# Reading an antibody interface on a CHAD domain-containing protein

The target is a CHAD domain-containing protein from Desulfovibrionaceae, and the sequence used here may represent just one domain. The site is mostly helical, with a short loop, and mixes hydrophobic side chains with charged and polar ones.

Target sequence: MLAWLRKKWRHLADKRHLAREIHPETFRTMAAELAELAEVASKVRPEEQAFLLKARRIRREMQELGRMAARPEFRMLPSQKRLELRESLLSSREQLLKTLYDAPVVTTTRQ

The binder is an antibody Fv, made of heavy and light variable domains.

Starting design: VH: QVQLVQSGAEVKKPGASVKVSCKAFGYISTFSSIHWVRQAPGQGLEWVGWIKPNTGRTNYAQKFQGRVTMTRDTSISTAYMELSRLRSDDTAVYYCARDTFRNYALDIWGQGTMVTVSS VL: DIQMTQSPSSVSASVGDRVTIACRASESIIIFLNWYQQRPGKAPQLLIYAASNLQSGVPSRFSGSGSGTDFTLTINSLQPEDFATYYCQQSYTSPYTFGGGTKLEIK

Predicted complex (target, then binder):
Amino acid sequence: MLAWLRKKWRHLADKRHLAREIHPETFRTMAAELAELAEVASKVRPEEQAFLLKARRIRREMQELGRMAARPEFRMLPSQKRLELRESLLSSREQLLKTLYDAPVVTTTRQ
Amino acid sequence: QVQLVQSGAEVKKPGASVKVSCKAFGYISTFSSIHWVRQAPGQGLEWVGWIKPNTGRTNYAQKFQGRVTMTRDTSISTAYMELSRLRSDDTAVYYCARDTFRNYALDIWGQGTMVTVSS
Amino acid sequence: DIQMTQSPSSVSASVGDRVTIACRASESIIIFLNWYQQRPGKAPQLLIYAASNLQSGVPSRFSGSGSGTDFTLTINSLQPEDFATYYCQQSYTSPYTFGGGTKLEIK
């Protein structure tokens, strides 16, 4: 009895955690954070055209995701689809951070 | 303008493997998947699976689980589908297609790759 | 797995006719139903996504309707280029299964 109840409680707690991770507001928040990061990155590294194009593209995609997450039909998506979307978001965040970390530091010169 | 271009036709014997490539030209959203769909001669469309190019994550139809492997090389914008332990009923045209990320609607298709499995 | 049943399997019609094709899902897919057209020897092309949204470049004589389990593709005033095979596909949950197809032939 007690072991069974502990397993059931753990399962319910895990479900609640997953629901928060794929909640529409979580997606809107993550998208806004990535869009801001991409904008900040473009200001820190203004001379690298390939990087600026990538940052601009990421910003547009995050803005589109934010709009999509605000629509009522987003809640209609299966949790598996929303989890997959979240994984893509996290991968994009990691790629952006890696690009920022590995990019040459822009120096301001009068030359 | 996005275009998917697939590798050429293949003839294989039963028990062999085949690896089909799908190269993307133009921009594909980081949220999109590349799906693989096959069509046996005179038959309908059958979903094989998808790969997400940005993460490498895959999802396969149960019928193909254990025989199909989908991979990608992001440096050349190319997705791959490998099918092993081929049988004659694997003879089909294999399509790759891009989805729209919210509906998984397949809005851009490759030209198809004919795979013939015969003894 | 969600089974997708199309009817009819084939239909003969004349240019100018109105044709209706049905697609039924074995369980609710809400609105996650797509329609494709495949001309002989060609790859499929997306016509309609999310039950009723017309893909860019698709003529307005095509329309889709339905939700839940019952969906319909309608072609108003058939043109010669509309003679093809039509497939529905659910995109709600993996595996993303297709219907068996409906072949539209010229009478």

All structures and binding effects described here are computed predictions, not measurements. Residues are numbered sequentially along each chain, without an antibody numbering scheme. Binder residues are labelled heavy or light, and CDR denotes a complementarity-determining loop. Each variant is made from, and compared with, the incumbent, meaning the best design so far.

## Aromatic residues of the CDRs and the CDR-H2 surface

Light Y92Q exchanges an aromatic ring in CDR-L3 for a flexible amide. The starting design cannot be placed reliably on the target, so the partners of light Tyr92, like those of its other residues, are unknown. The replacement is predicted to be deleterious. The variant's position is also uncertain, leaving only the suggestion that the ring supplies something glutamine cannot.

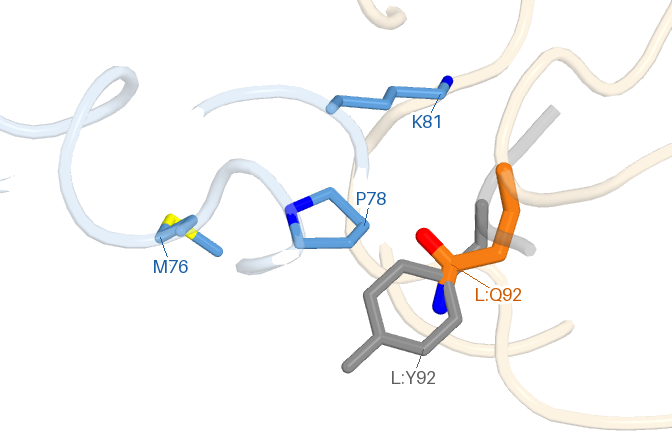
Light Y92Q, with the old side chain in gray, the new one in orange, and target Met76, Pro78 and Lys81 in blue. Dashes in these pictures mark polar contacts in a single prediction; some don't hold up in repeat predictions, and the text doesn't count them.

Heavy N59Q lengthens a CDR-H2 asparagine, which has no assigned partner, by one methylene. The predicted effect is neutral, and the starting design stays. No dependable binding geometry emerges, and the longer reach appears to offer nothing.

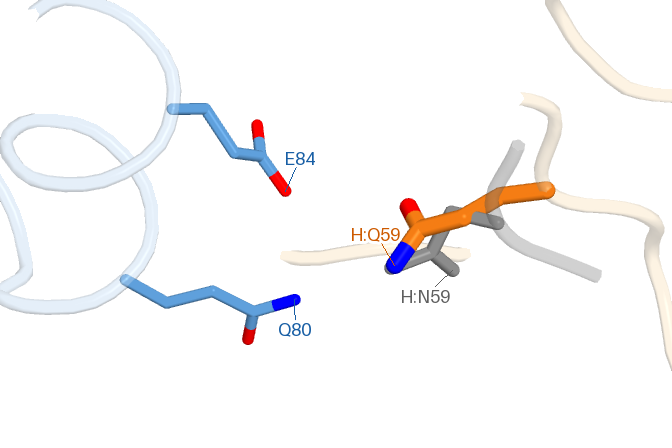
Heavy N59Q beside target Gln80 and Glu84.

In CDR-L1, light F32V turns a phenylalanine of unknown contacts into a small, branched residue. The modelled interface deteriorates. Placement remains unresolved, but since both residues are hydrophobic, the loss plausibly reflects size or shape.

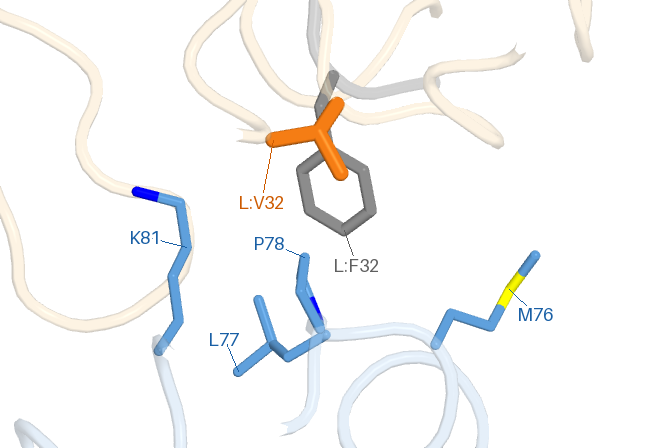
Light F32V with target Met76, Leu77, Pro78 and Lys81.

Heavy F31H puts a smaller, polar ring in place of a CDR-H1 phenylalanine whose partners are likewise undefined. This is predicted to be neutral and is not kept. Contacts can be read in this variant: heavy His31 hydrogen-bonds to target Ser88 and rests against both Ser88 and Leu89. The polar bond may just offset the loss of hydrophobic surface.

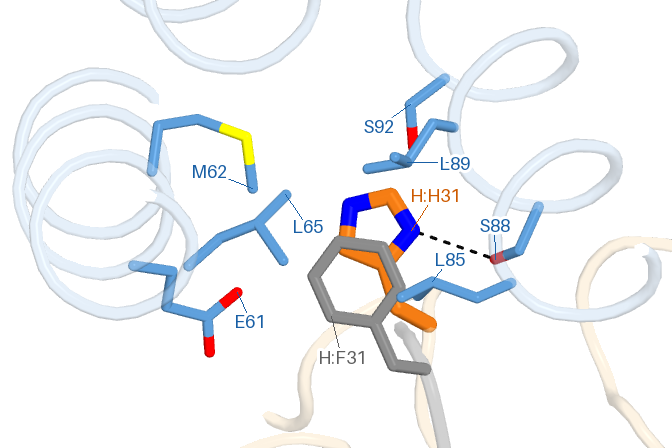
Heavy F31H among target residues including Met62, Leu85, Ser88 and Leu89.

Heavy Y104K replaces a CDR-H3 tyrosine, also without known partners, with a flexible, positively charged side chain. The predicted result is deleterious. The variant has no trustworthy orientation, so the cost of losing the ring cannot be separated from that of adding a charge.

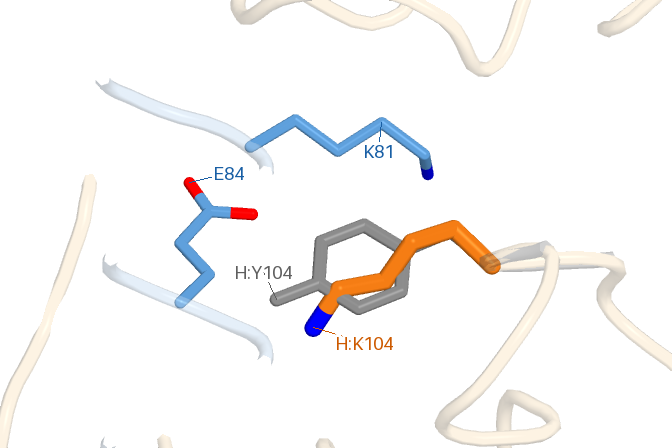
Heavy Y104K near target Lys81 and Glu84, with the old binder superimposed on the new pose.

Heavy R57L removes a positive charge of undetermined role from CDR-H2 and substitutes a hydrophobic group. The modelled interface holds about level, and the incumbent stands. Heavy Leu57 makes no persistent contact with the target, suggesting that it finds no hydrophobic patch to cover.

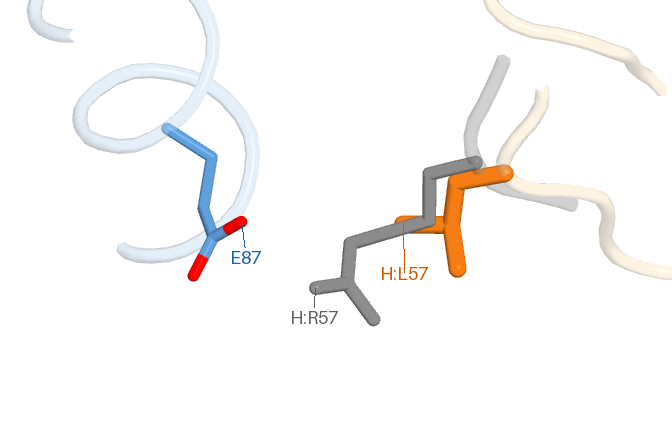
Heavy R57L alongside target Glu87.

Heavy N59V returns to the asparagine with no assigned partner, this time trading its amide for a nonpolar branch. The replacement is predicted to be neutral, and the complex remains poorly defined. With glutamine and valine both tolerated, this position seems to matter little in the starting design.

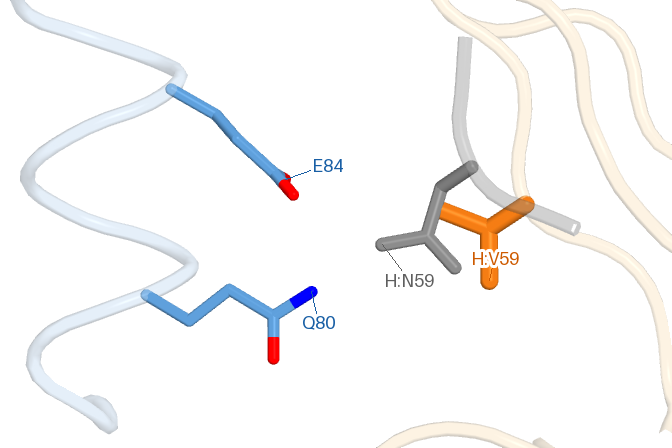
Heavy N59V beside target Gln80 and Glu84.

Heavy Y104G removes the CDR-H3 tyrosine side chain altogether, along with whatever it touches. Here the modelled interface deteriorates, and no reliable contacts are available to explain it. Glycine may loosen the loop, but lysine is also unfavorable, so the simplest shared inference is that the tyrosine itself is useful.

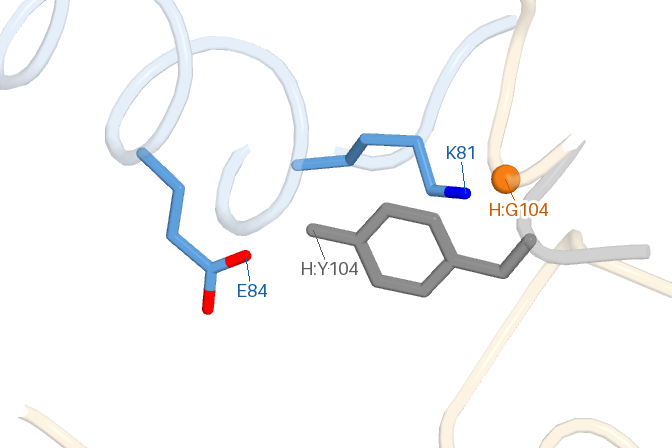
Heavy Y104G with target Lys81 and Glu84.

Heavy R57H swaps the long CDR-H2 arginine, its contacts still unknown, for a compact and mostly uncharged ring. The prediction is neutral, with no settled placement. Taken with the leucine variant, this suggests that the starting design draws little benefit from a charge here.

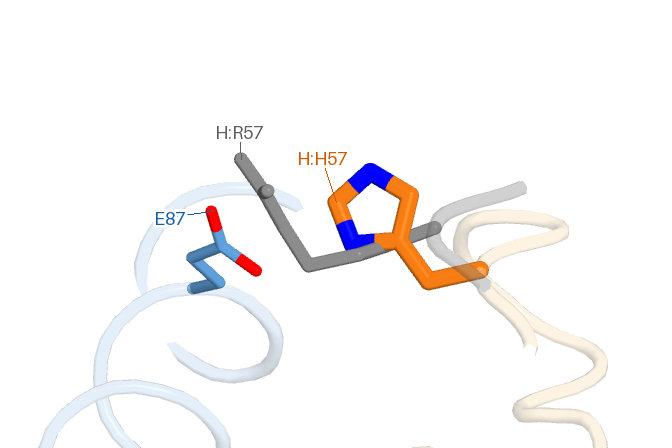
Heavy R57H alongside target Glu87.

Heavy F101N introduces a short polar amide into CDR-H3, replacing a phenylalanine whose neighbors on the target are unresolved. It is predicted to be deleterious, so the starting design remains the incumbent. Loss of hydrophobic bulk is a reasonable explanation, although the variant yields no firm geometry to check it against.

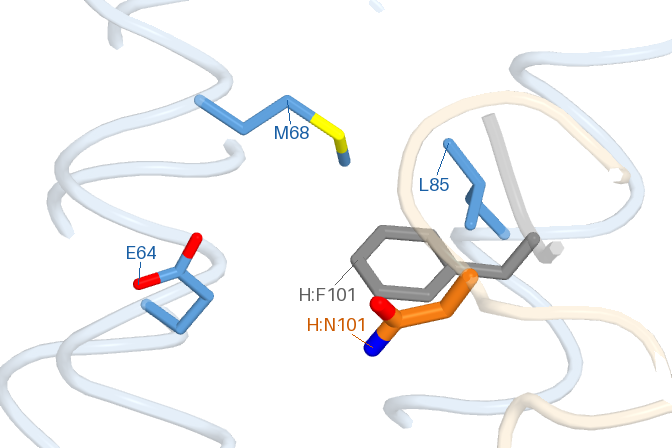
Heavy F101N with target Glu64, Met68 and Leu85.

## The CDR3 loops and the CDR-L1 edge

Light S91N changes a CDR-L3 serine, with no established contacts, into a somewhat larger polar residue. The modelled interface improves greatly, and this variant becomes the incumbent. The antibody now has a well-defined position, in which the backbone of light Asn91 hydrogen-bonds to target Lys81.

Serine has the same backbone atoms, so that bond alone does not explain the gain. An asparagine amide can both donate and accept hydrogen bonds, and it may help hold CDR-L3 or its neighbors in a suitable shape.

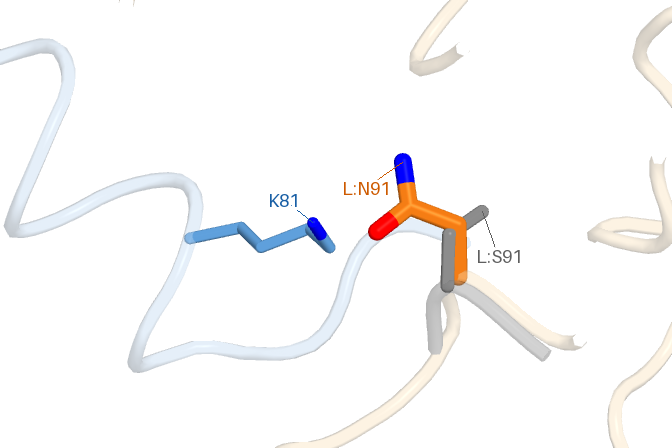
Light S91N next to target Lys81.

Heavy F101M exchanges a rigid ring for a flexible, sulfur-containing chain. In the new incumbent, heavy Phe101 lies against target Glu64, Leu65, Met68 and Leu85. The replacement is predicted to be neutral, and phenylalanine is retained. Of those partners, heavy Met101 keeps only Leu85, so a shorter contact list need not mean a poorer design. Tolerance of methionine but not asparagine suggests that hydrophobic bulk matters more than aromaticity, though the two are tested in different backgrounds.

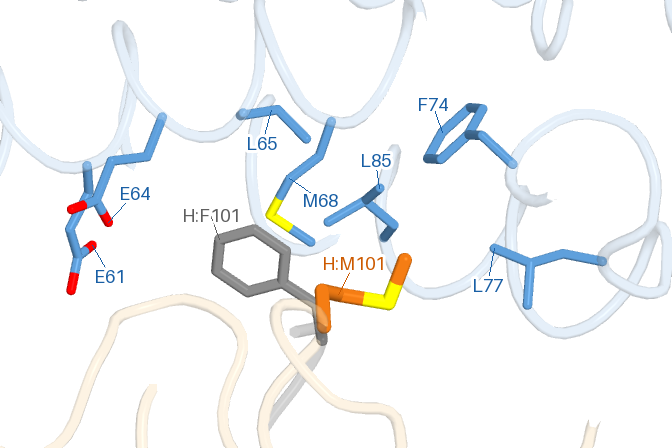
Heavy F101M among target residues including Glu64, Leu65, Met68 and Leu85.

Light I31Y places a larger, aromatic side chain in CDR-L1, where the isoleucine only grazes target Glu73. The change is predicted to be beneficial and is carried forward with light S91N. Light Tyr31 settles against target Met76, whose sulfur-containing side chain is a good partner for a ring.

Contacts also shift elsewhere. Light Phe32 gains packing with target Pro78, and heavy Thr55 with target Glu87. Heavy Asn54 trades a hydrogen bond to target Ser91 for one to the backbone of target Ser88, while light Tyr96 loses its packing against target Lys81. The benefit may therefore combine better local reach with a small adjustment across both chains.

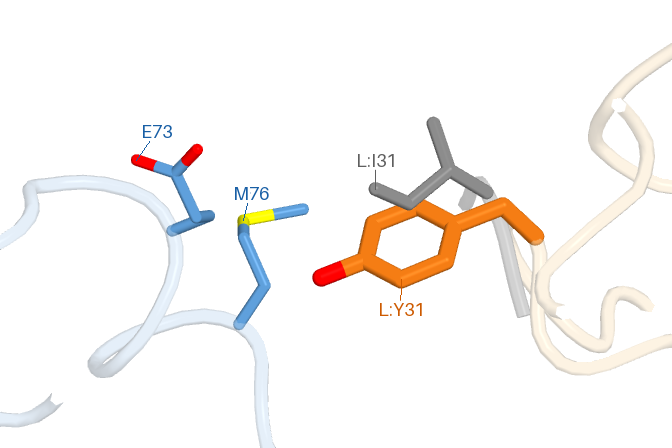
Light I31Y with target Glu73 and Met76.

## CDR-H1 and CDR-L3 against the helices

Heavy F31W enlarges a ring that, in the incumbent, nestles among target Met62, Leu65, Leu85, Ser88 and Leu89. The modelled interface deteriorates sharply, and the antibody can no longer be placed with confidence. This mostly hydrophobic pocket probably lacks room for tryptophan's fused rings. A size limit would also fit the neutral result for the smaller histidine in the starting design.

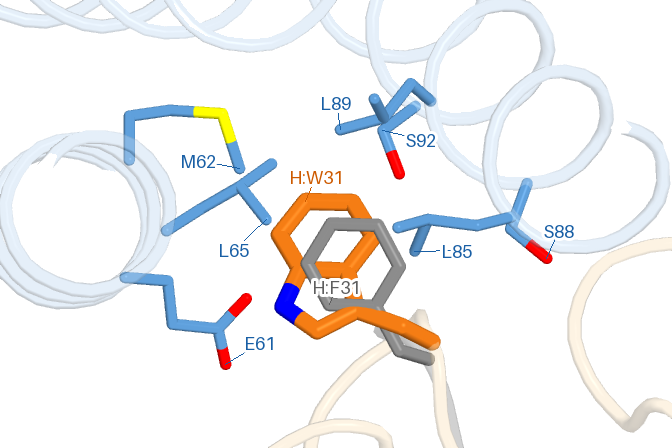
Heavy F31W among target residues including Met62, Leu65, Leu85 and Leu89.

Light Y96W substitutes an indole for the CDR-L3 phenol that hydrogen-bonds to target Lys81. It is predicted to be strongly deleterious. Light Trp96 merely brushes the lysine, and heavy Thr55 loses its contact with target Glu87, although heavy Phe31 gains one with target Glu61. A tyrosine hydroxyl can accept a hydrogen bond from lysine, whereas the indole NH is a donor. That mismatch, perhaps together with the added bulk, likely accounts for the loss.

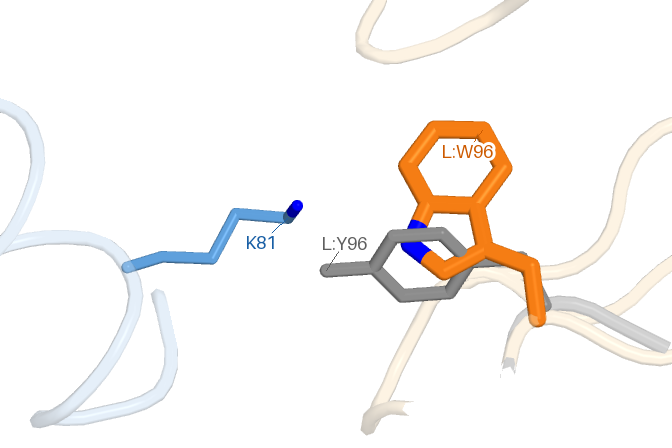
Light Y96W next to target Lys81.

Heavy T30I keeps a branched side chain in CDR-H1 but removes its hydroxyl. Heavy Thr30 hydrogen-bonds to target Glu61 through both backbone and side chain, and touches target Ser88. The modelled interface improves, making this variant the incumbent.

Heavy Ile30 packs against target Ile58, and its backbone hydrogen-bonds to target Ser88. Farther away, heavy Lys52 gains a salt bridge with target Glu84. Hydrogen bonds near a protein surface must compete with water, so the new hydrophobic contact and rearranged polar pairings plausibly outweigh the bonds given up.

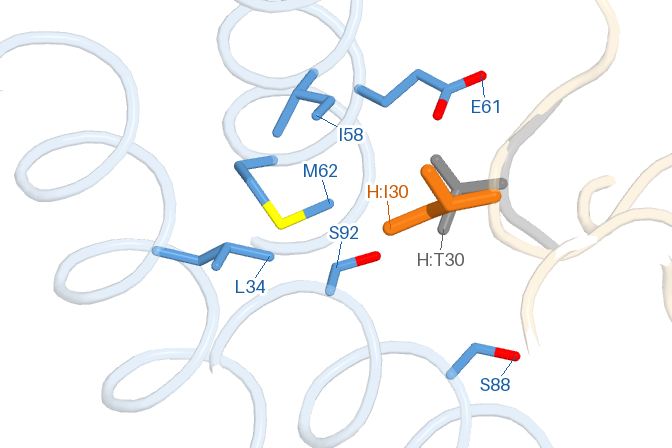
Heavy T30I among target residues including Ile58, Glu61 and Ser88.

Next door, heavy S29F puts a large hydrophobic ring in place of a serine that hydrogen-bonds to target Glu61. The predicted effect is severely deleterious, and the serine stays. The variant has no dependable binding geometry, so the cause is uncertain. The ring may crowd the helix or distort CDR-H1, while also depriving the glutamate of a polar partner.

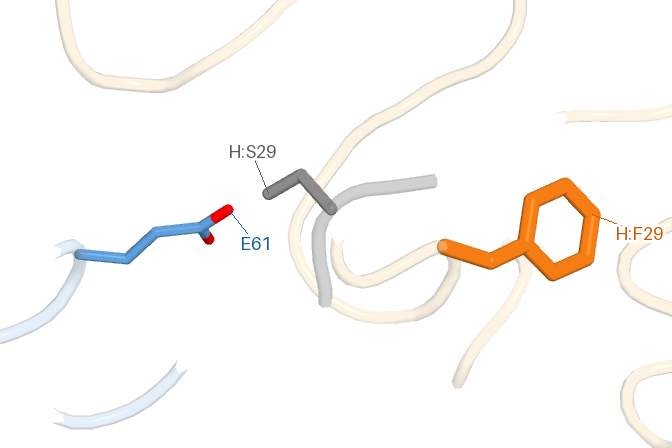
Heavy S29F beside target Glu61.

## The interface as a whole

The best design overall is light S91N + light I31Y + heavy T30I. Its modelled interface is confidently placed and much improved over the start.

Final design: VH: QVQLVQSGAEVKKPGASVKVSCKAFGYISIFSSIHWVRQAPGQGLEWVGWIKPNTGRTNYAQKFQGRVTMTRDTSISTAYMELSRLRSDDTAVYYCARDTFRNYALDIWGQGTMVTVSS VL: DIQMTQSPSSVSASVGDRVTIACRASESIIYFLNWYQQRPGKAPQLLIYAASNLQSGVPSRFSGSGSGTDFTLTINSLQPEDFATYYCQQNYTSPYTFGGGTKLEIK

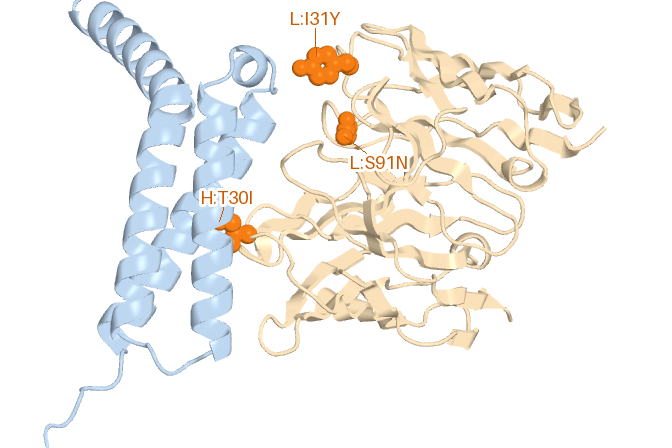
The whole final complex, with the target in pale blue, the binder in pale orange, and side chains that differ from the start as orange spheres.

On the target's helices, the predictions favor hydrophobic side chains of fitting size. Heavy Ile30 meets target Ile58, heavy Phe31 covers target Met62, Leu85 and Leu89, and heavy Phe101 lies against target Leu65, Met68 and Leu85. Methionine appears to be an acceptable alternative at heavy position 101.

Around the target's short loop, they favor aromatic residues. Light Tyr31 contacts target Met76, light Phe32 and light Tyr92 meet target Pro78, and heavy Tyr104 rests on target Leu77 and Lys81. These contacts offer a likely reason why removing the last three rings is unfavorable. Target Lys81 also hydrogen-bonds with light Tyr96 and the backbone of light Asn91, a position where asparagine is strongly preferred to serine.

Polar partners complete the modelled site. Heavy Tyr27 and Ser29 hydrogen-bond to target Glu61, and heavy Asn54 to target Ser88, Ser92 and Gln95. Heavy Lys52, Arg57 and Arg102 form salt bridges with target Glu84, Glu87 and Glu64, respectively. The value of each bridge is unestablished: only heavy Arg57 is varied, with neutral results in the poorly placed starting design.

The predictions argue against tryptophan at heavy 31 or light 96, a bulky ring at heavy 29, a small polar residue at heavy 101, and loss of the rings at light 32, light 92 or heavy 104. They favor a binder that covers the hydrophobic surface without crowding it and keeps hydrogen-bond partners for target Glu61 and Lys81.